User: The target is the archaeal nascent polypeptide-associated complex protein: MFPGLGGMDPRKMKMMMRQLGIKSEDLAANSVIFELEGSRLVIENPQVTVIDMGGQKTYTVVGKAREEKTAGESGEAAESGTGEEGIPESDVEMVAGQAKVSAKKARKALEETGGDIAEAIEKLSGK
The starting binder is a nanobody: QVQLQESGGGLVQAGSSLRLACAATGSISLILFMGWYRQAPGKQRGMVAIINLVGTTNYADSVKGRFTISRDNAKNTVYLQMNSLKPEDTATYYCHALLYQAINNRLEFIDYWGQGTQVTVSS
Where do they meet?

Reply: The target site spans a glycine-rich N-terminal loop, a helix bearing Met13, Met16, Met17 and Leu20, and strands bearing Gln47, Thr49, Ile51, Met53, Thr58, Thr60 and Val62. Numbering is sequential along each chain, with no antibody scheme. All structures and outcomes here are predictions, and none is measured. Each variant is compared with the reference, the best design so far, initially the starting nanobody.

User: What does Leu30Pro do in the binder's CDR1?

Reply: It scores below the reference. Leu30 rests against target Ile51 and Thr58, whereas proline finds no lasting contact. The ring probably lacks the reach to cover these strand residues, and may also constrain the loop.

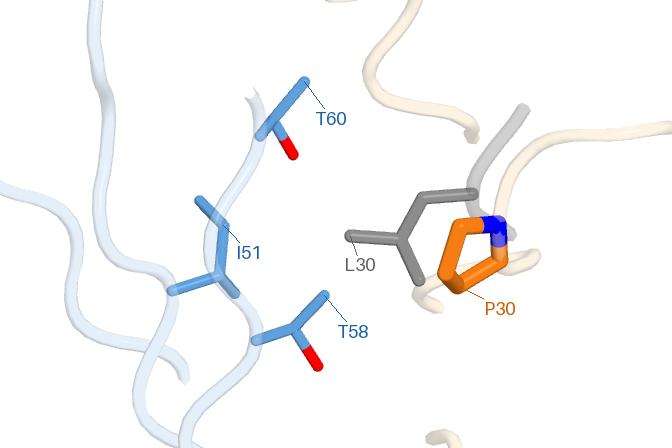
Leu30Pro beside target Ile51, Thr58 and Thr60, with the old side chain gray, the new one orange and target residues blue. Dashes in these pictures mark polar contacts in a single prediction; the text counts only contacts that most of the models share.

User: How about Leu53Asp + Leu107Ser?

Reply: The pair scores level with the reference, which stays. In CDR2, Asp53 touches target Met53 as leucine does. In CDR3, Leu107 lies against target Gln47, Thr60 and Val62 and makes a backbone hydrogen bond to Gln47, while serine only grazes Gln47 and Val62. The contacts do not explain why that loss costs so little.

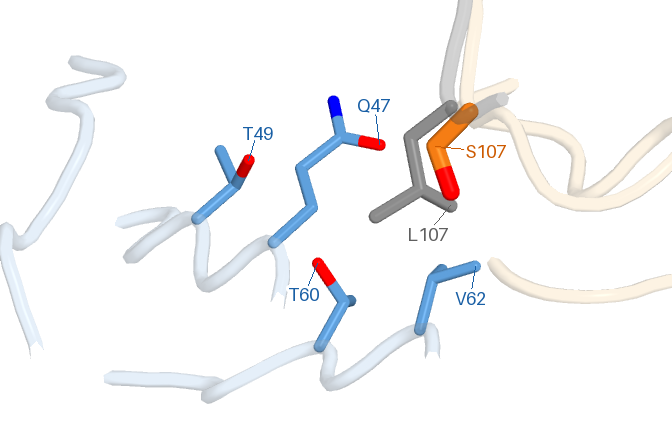
Leu107Ser with target Gln47, Thr49, Thr60 and Val62.

User: And Leu98Val + Tyr100Asn, both in CDR3?

Reply: The calculation favors this variant, making it the new reference. Val98 keeps target Met13 but lets go of Met17. Tyr100 hydrogen-bonds to target Thr49; Asn100 bonds to Thr60 instead and still touches Ile51. Binder Leu32, Phe33 and Asp111 gain contact with target Ile51, Ile22 and Met13 respectively, while binder Phe109 loses Ile51. Smaller side chains may let their neighbors settle closer, though neither swap can be credited alone.

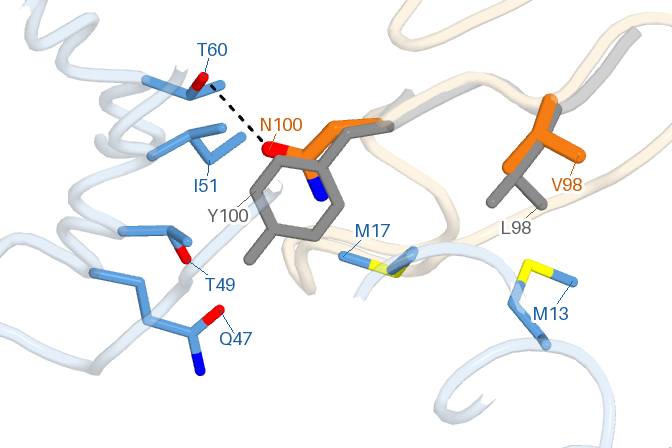
Leu98Val + Tyr100Asn with target Met13, Met17, Thr49, Ile51 and Thr60.

User: What comes of Phe109Tyr in CDR3?

Reply: Predicted binding is about the same, so phenylalanine stays. Both rings sit against target Met13 and Met17, and tyrosine adds a hydrogen bond to target Ser24. That bond may only repay the cost of taking the hydroxyl out of water.

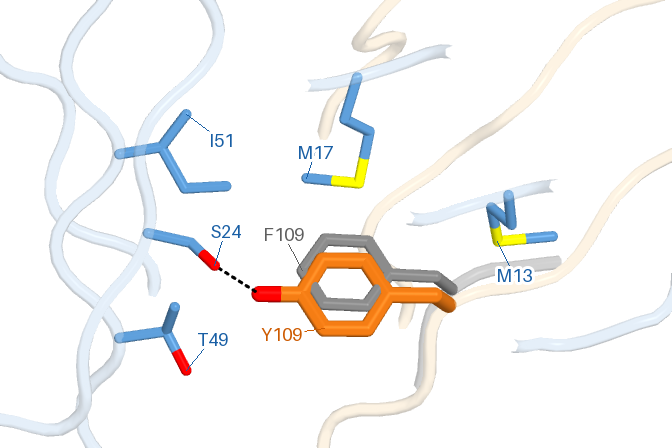
Phe109Tyr with target Met13, Met17 and Ser24.

User: What about Asn52Thr + Val54Ile in CDR2?

Reply: This variant is predicted to bind more tightly and becomes the reference. Asn52 hydrogen-bonds to the backbone of target Leu20 and touches Met53; threonine simply rests against Leu20. Ile54 keeps valine's contact with target Met53 but not with Gln56, and binder Leu32 now reaches Met53 too. More nonpolar surface plausibly suits this greasy patch, but the swaps' separate contributions are unknown.

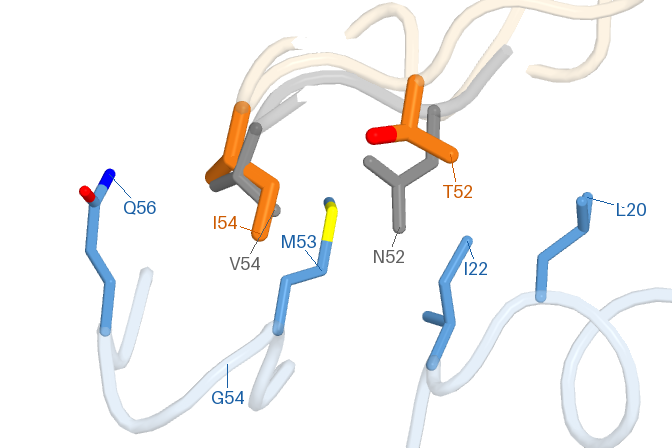
Asn52Thr + Val54Ile with target Leu20, Ile22, Met53 and Gln56.

User: How does Asp111Leu in CDR3 fare?

Reply: It scores far below the reference. Asp111 pairs backbone to backbone with target Gly6, hydrogen-bonds to the backbone of Gly7 and Met8, and touches Met13. Leucine loses these bonds and merely brushes the area. Binder Leu32 and Tyr94 also lose target Met53 and Met1 respectively. The carboxylate likely holds the flexible loop by its backbone NH groups, which a hydrocarbon cannot do.

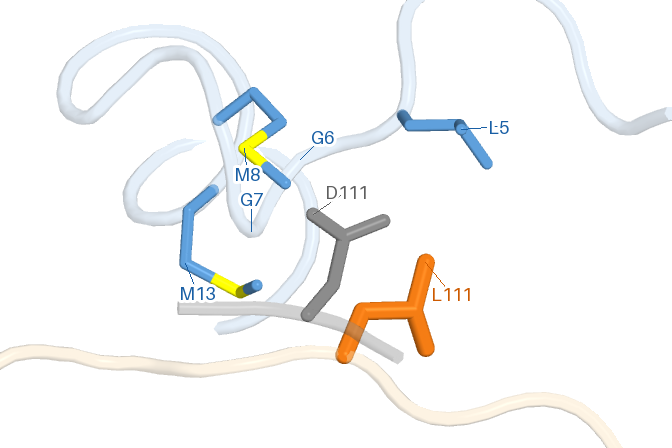
Asp111Leu with target Gly6, Gly7, Met8 and Met13.

User: And next door, Ile110Val?

Reply: The calculation shows no real preference, and isoleucine stays. Either side chain only skims target Leu5 and Met13, so removing a methyl group presumably matters little.

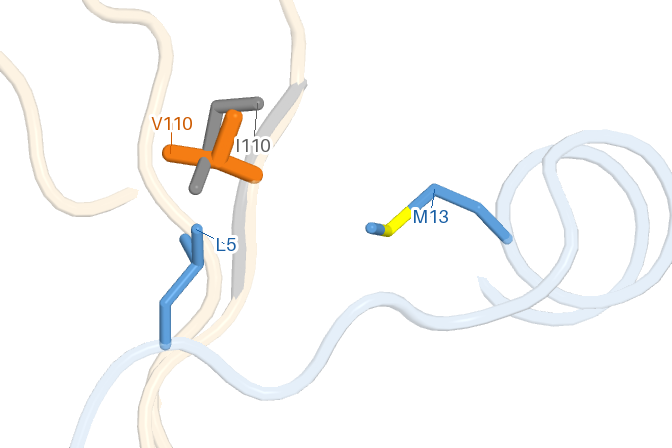
Ile110Val with target Leu5 and Met13.

User: What happens with Asn100Gly + Asp111Ile?

Reply: The pair is strongly disfavored by the calculation. Gly100 gives up asparagine's hydrogen bond to target Thr60 and its contact with Ile51. Ile111 retains the backbone pairing with target Gly6 and touches Met8 and Met13, but loses the bonds to Gly7 and Met8. Both swaps remove polar anchors, so the penalty cannot be assigned to just one.

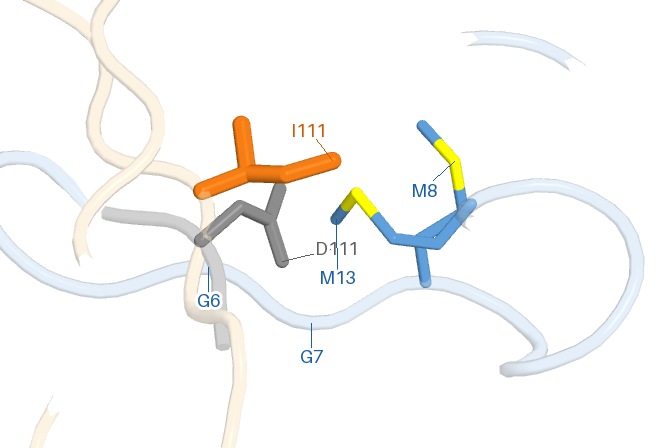
Asp111Ile with target Gly6, Gly7, Met8 and Met13.

User: What does Asp111Gly do by itself?

Reply: Binding is predicted to be weaker. Of aspartate's contacts, only the backbone pairing with target Gly6 survives, and binder Trp113 loses target Met1. Glycine adds no bulk, so crowding alone seems unlikely to explain this position. Leucine, isoleucine and glycine all lack the bonds to target Gly7 and Met8, which points to the carboxylate.

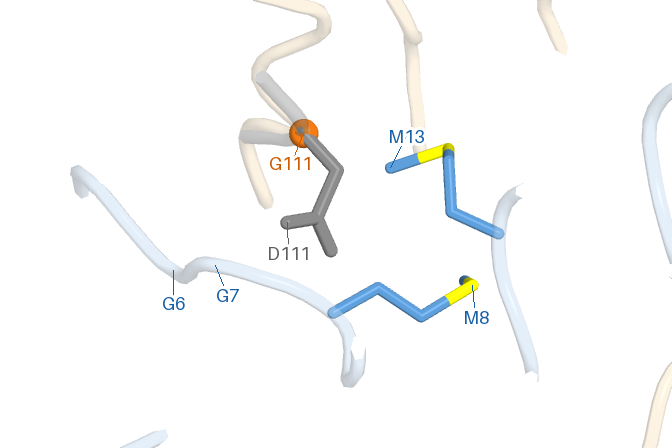
Asp111Gly with target Gly6, Gly7, Met8 and Met13.

User: How about Leu53Tyr + Phe109Arg?

Reply: This variant scores below the reference. Tyr53 keeps target Met53 and adds a hydrogen bond to Thr58. Arg109 keeps target Met13 and Met17 and bonds to Ser24, but loses the contact with Ile51 that phenylalanine makes in the current reference. Binder Asn100 also loses target Ile51 and its bond to Thr60. A charge among nonpolar side chains may be costly, though tyrosine could share the blame.

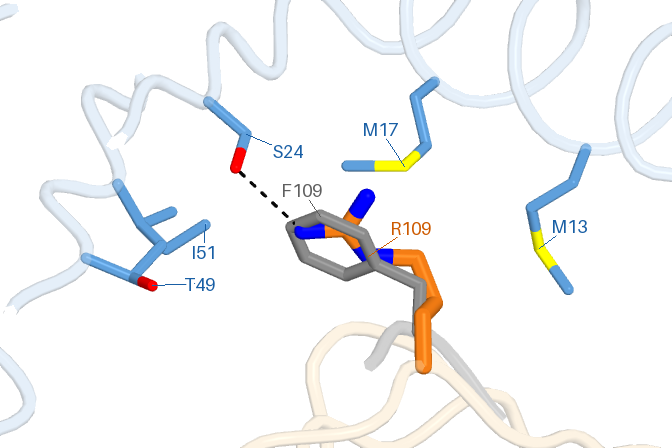
Phe109Arg with target Met13, Met17, Ser24 and Ile51.

User: What about Ser29Leu in CDR1?

Reply: It scores above the reference and takes its place. Serine has no persistent contact, while leucine reaches target Thr60. Binder Leu30 also gains Thr60, and binder Phe109 gains target Thr49. The longer nonpolar side chain appears to extend coverage of the strands, where threonine offers a methyl group as well as a hydroxyl.

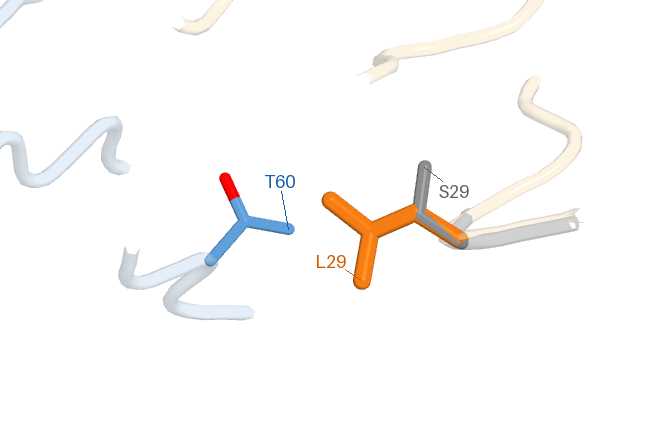
Ser29Leu with target Thr60.

User: And Leu30Val beside it?

Reply: The calculation disfavors it. Leu30 lies against target Thr58 and Thr60, which valine hardly reaches. Together with the proline result, this suggests that the position needs length as well as nonpolar character.

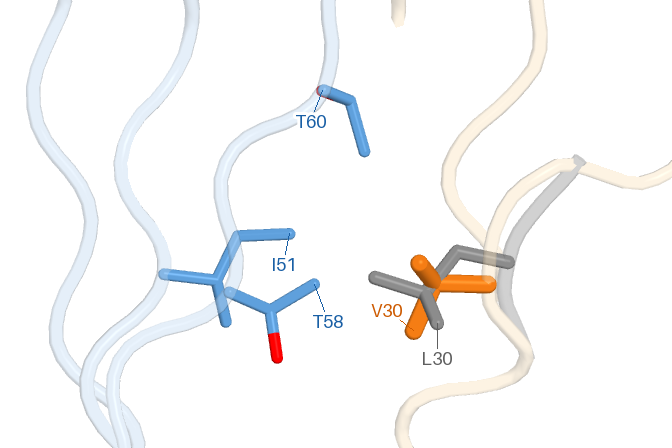
Leu30Val with target Ile51, Thr58 and Thr60.

User: What does Phe33Tyr do in CDR1?

Reply: It scores about even, leaving the reference unchanged. Tyrosine keeps target Met16 and Leu20 but loses Ile22, while binder Leu32 and Phe109 lose target Met53 and Thr49 respectively. The ring's hold on the helix may be what counts, since the hydroxyl gains no bond to the target.

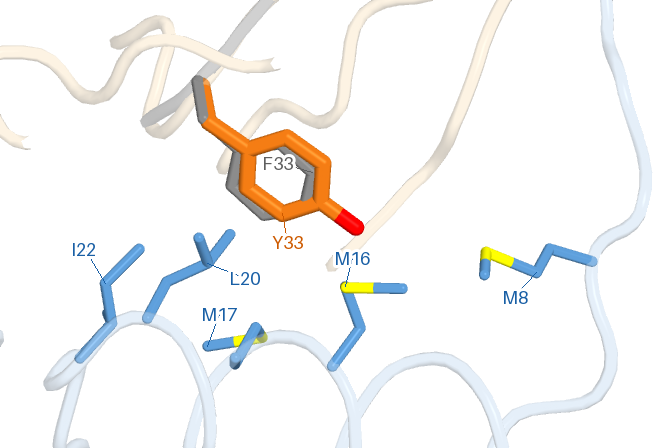
Phe33Tyr with target Met16, Leu20 and Ile22.

User: How does Leu29His + His96Val fare?

Reply: The pair is predicted to bind much more weakly. His29 loses leucine's contact with target Thr60. In CDR3, His96 only grazes target Met8, and valine has no stable contact. Binder Asp111 also loses its backbone pairing with target Gly6, and binder Phe109 loses Thr49. His96 might help shape CDR3, but its effect cannot be separated from that of losing Leu29.

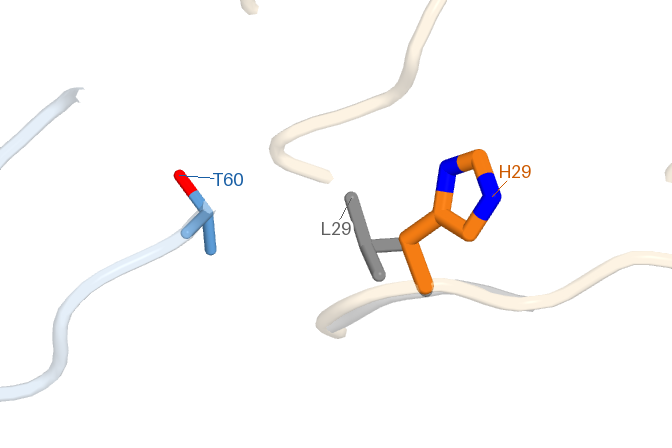
Leu29His with target Thr60.

User: What about Ala102Leu + Phe109Leu in CDR3?

Reply: This variant falls far below the reference. Leu102 settles against target Val62, which alanine hardly touches. Phe109 spans target Met13, Met17, Ser24, Thr49 and Ile51, but leucine keeps only Met17. Binder Leu30, Leu32 and Thr52 lose contacts too, although Asn100 and Asn105 gain some. Losing the ring that bridges helix and strands is a plausible cause, but neither swap is tested alone.

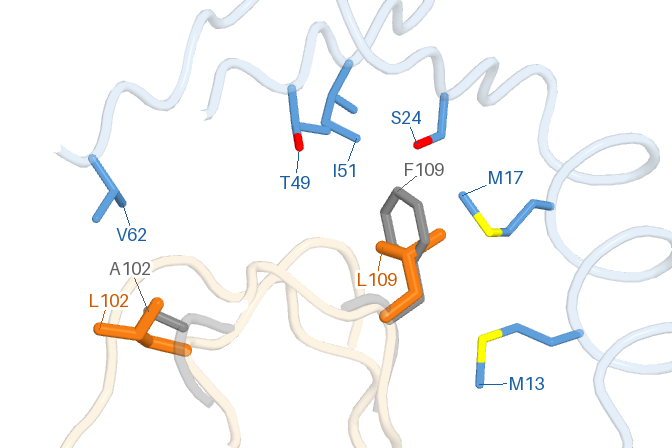
Ala102Leu + Phe109Leu with target Met13, Met17, Thr49, Ile51 and Val62.

User: And Leu53Pro in CDR2?

Reply: Predicted binding is essentially unchanged, so leucine stays. Proline still touches target Met53. Elsewhere, gains and losses may cancel: binder Leu30 gains target Ile51, for example, while binder Phe109 loses Thr49 and Ile51. As with aspartate, the position seems tolerant.

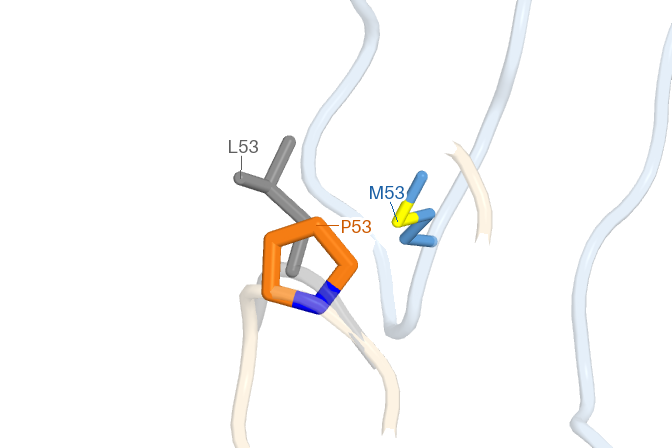
Leu53Pro with target Met53.

User: Which design is best overall?

Reply: The one carrying Ser29Leu + Asn52Thr + Val54Ile + Leu98Val + Tyr100Asn. It scores far above the start, and its interface is predicted with confidence: QVQLQESGGGLVQAGSSLRLACAATGSILLILFMGWYRQAPGKQRGMVAIITLIGTTNYADSVKGRFTISRDNAKNTVYLQMNSLKPEDTATYYCHAVLNQAINNRLEFIDYWGQGTQVTVSS

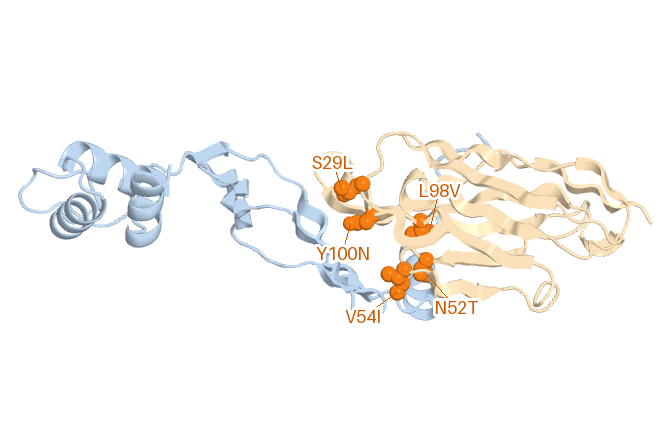
The final complex, with the target pale blue, the binder pale orange and side chains that differ from the start as orange spheres.

User: What does this target want from a binder?

Reply: The predictions favor nonpolar coverage of the helix and strands, with a polar grip on the N-terminal loop. Binder Asp111 supplies that grip on the backbone of target Gly6 to Met8, and every replacement tried is disfavored. Leucines at binder positions 29 and 30 suit the strand threonines. Aromatic rings at binder positions 33 and 109 suit the helix methionines, with phenylalanine and tyrosine scoring alike.

Binder Val98 with Asn100, and Thr52 with Ile54, are favored as pairs: the former by target Met13, Ile51 and Thr60, the latter by target Leu20 and Met53. Binder positions 53, 107 and 110 appear more forgiving.

The predictions argue against removing the carboxylate at binder position 111 or shortening Leu30 and, less certainly, against giving up the ring at 109 or combining His29 with Val96. An extra hydrogen bond alone does not ensure tighter predicted binding.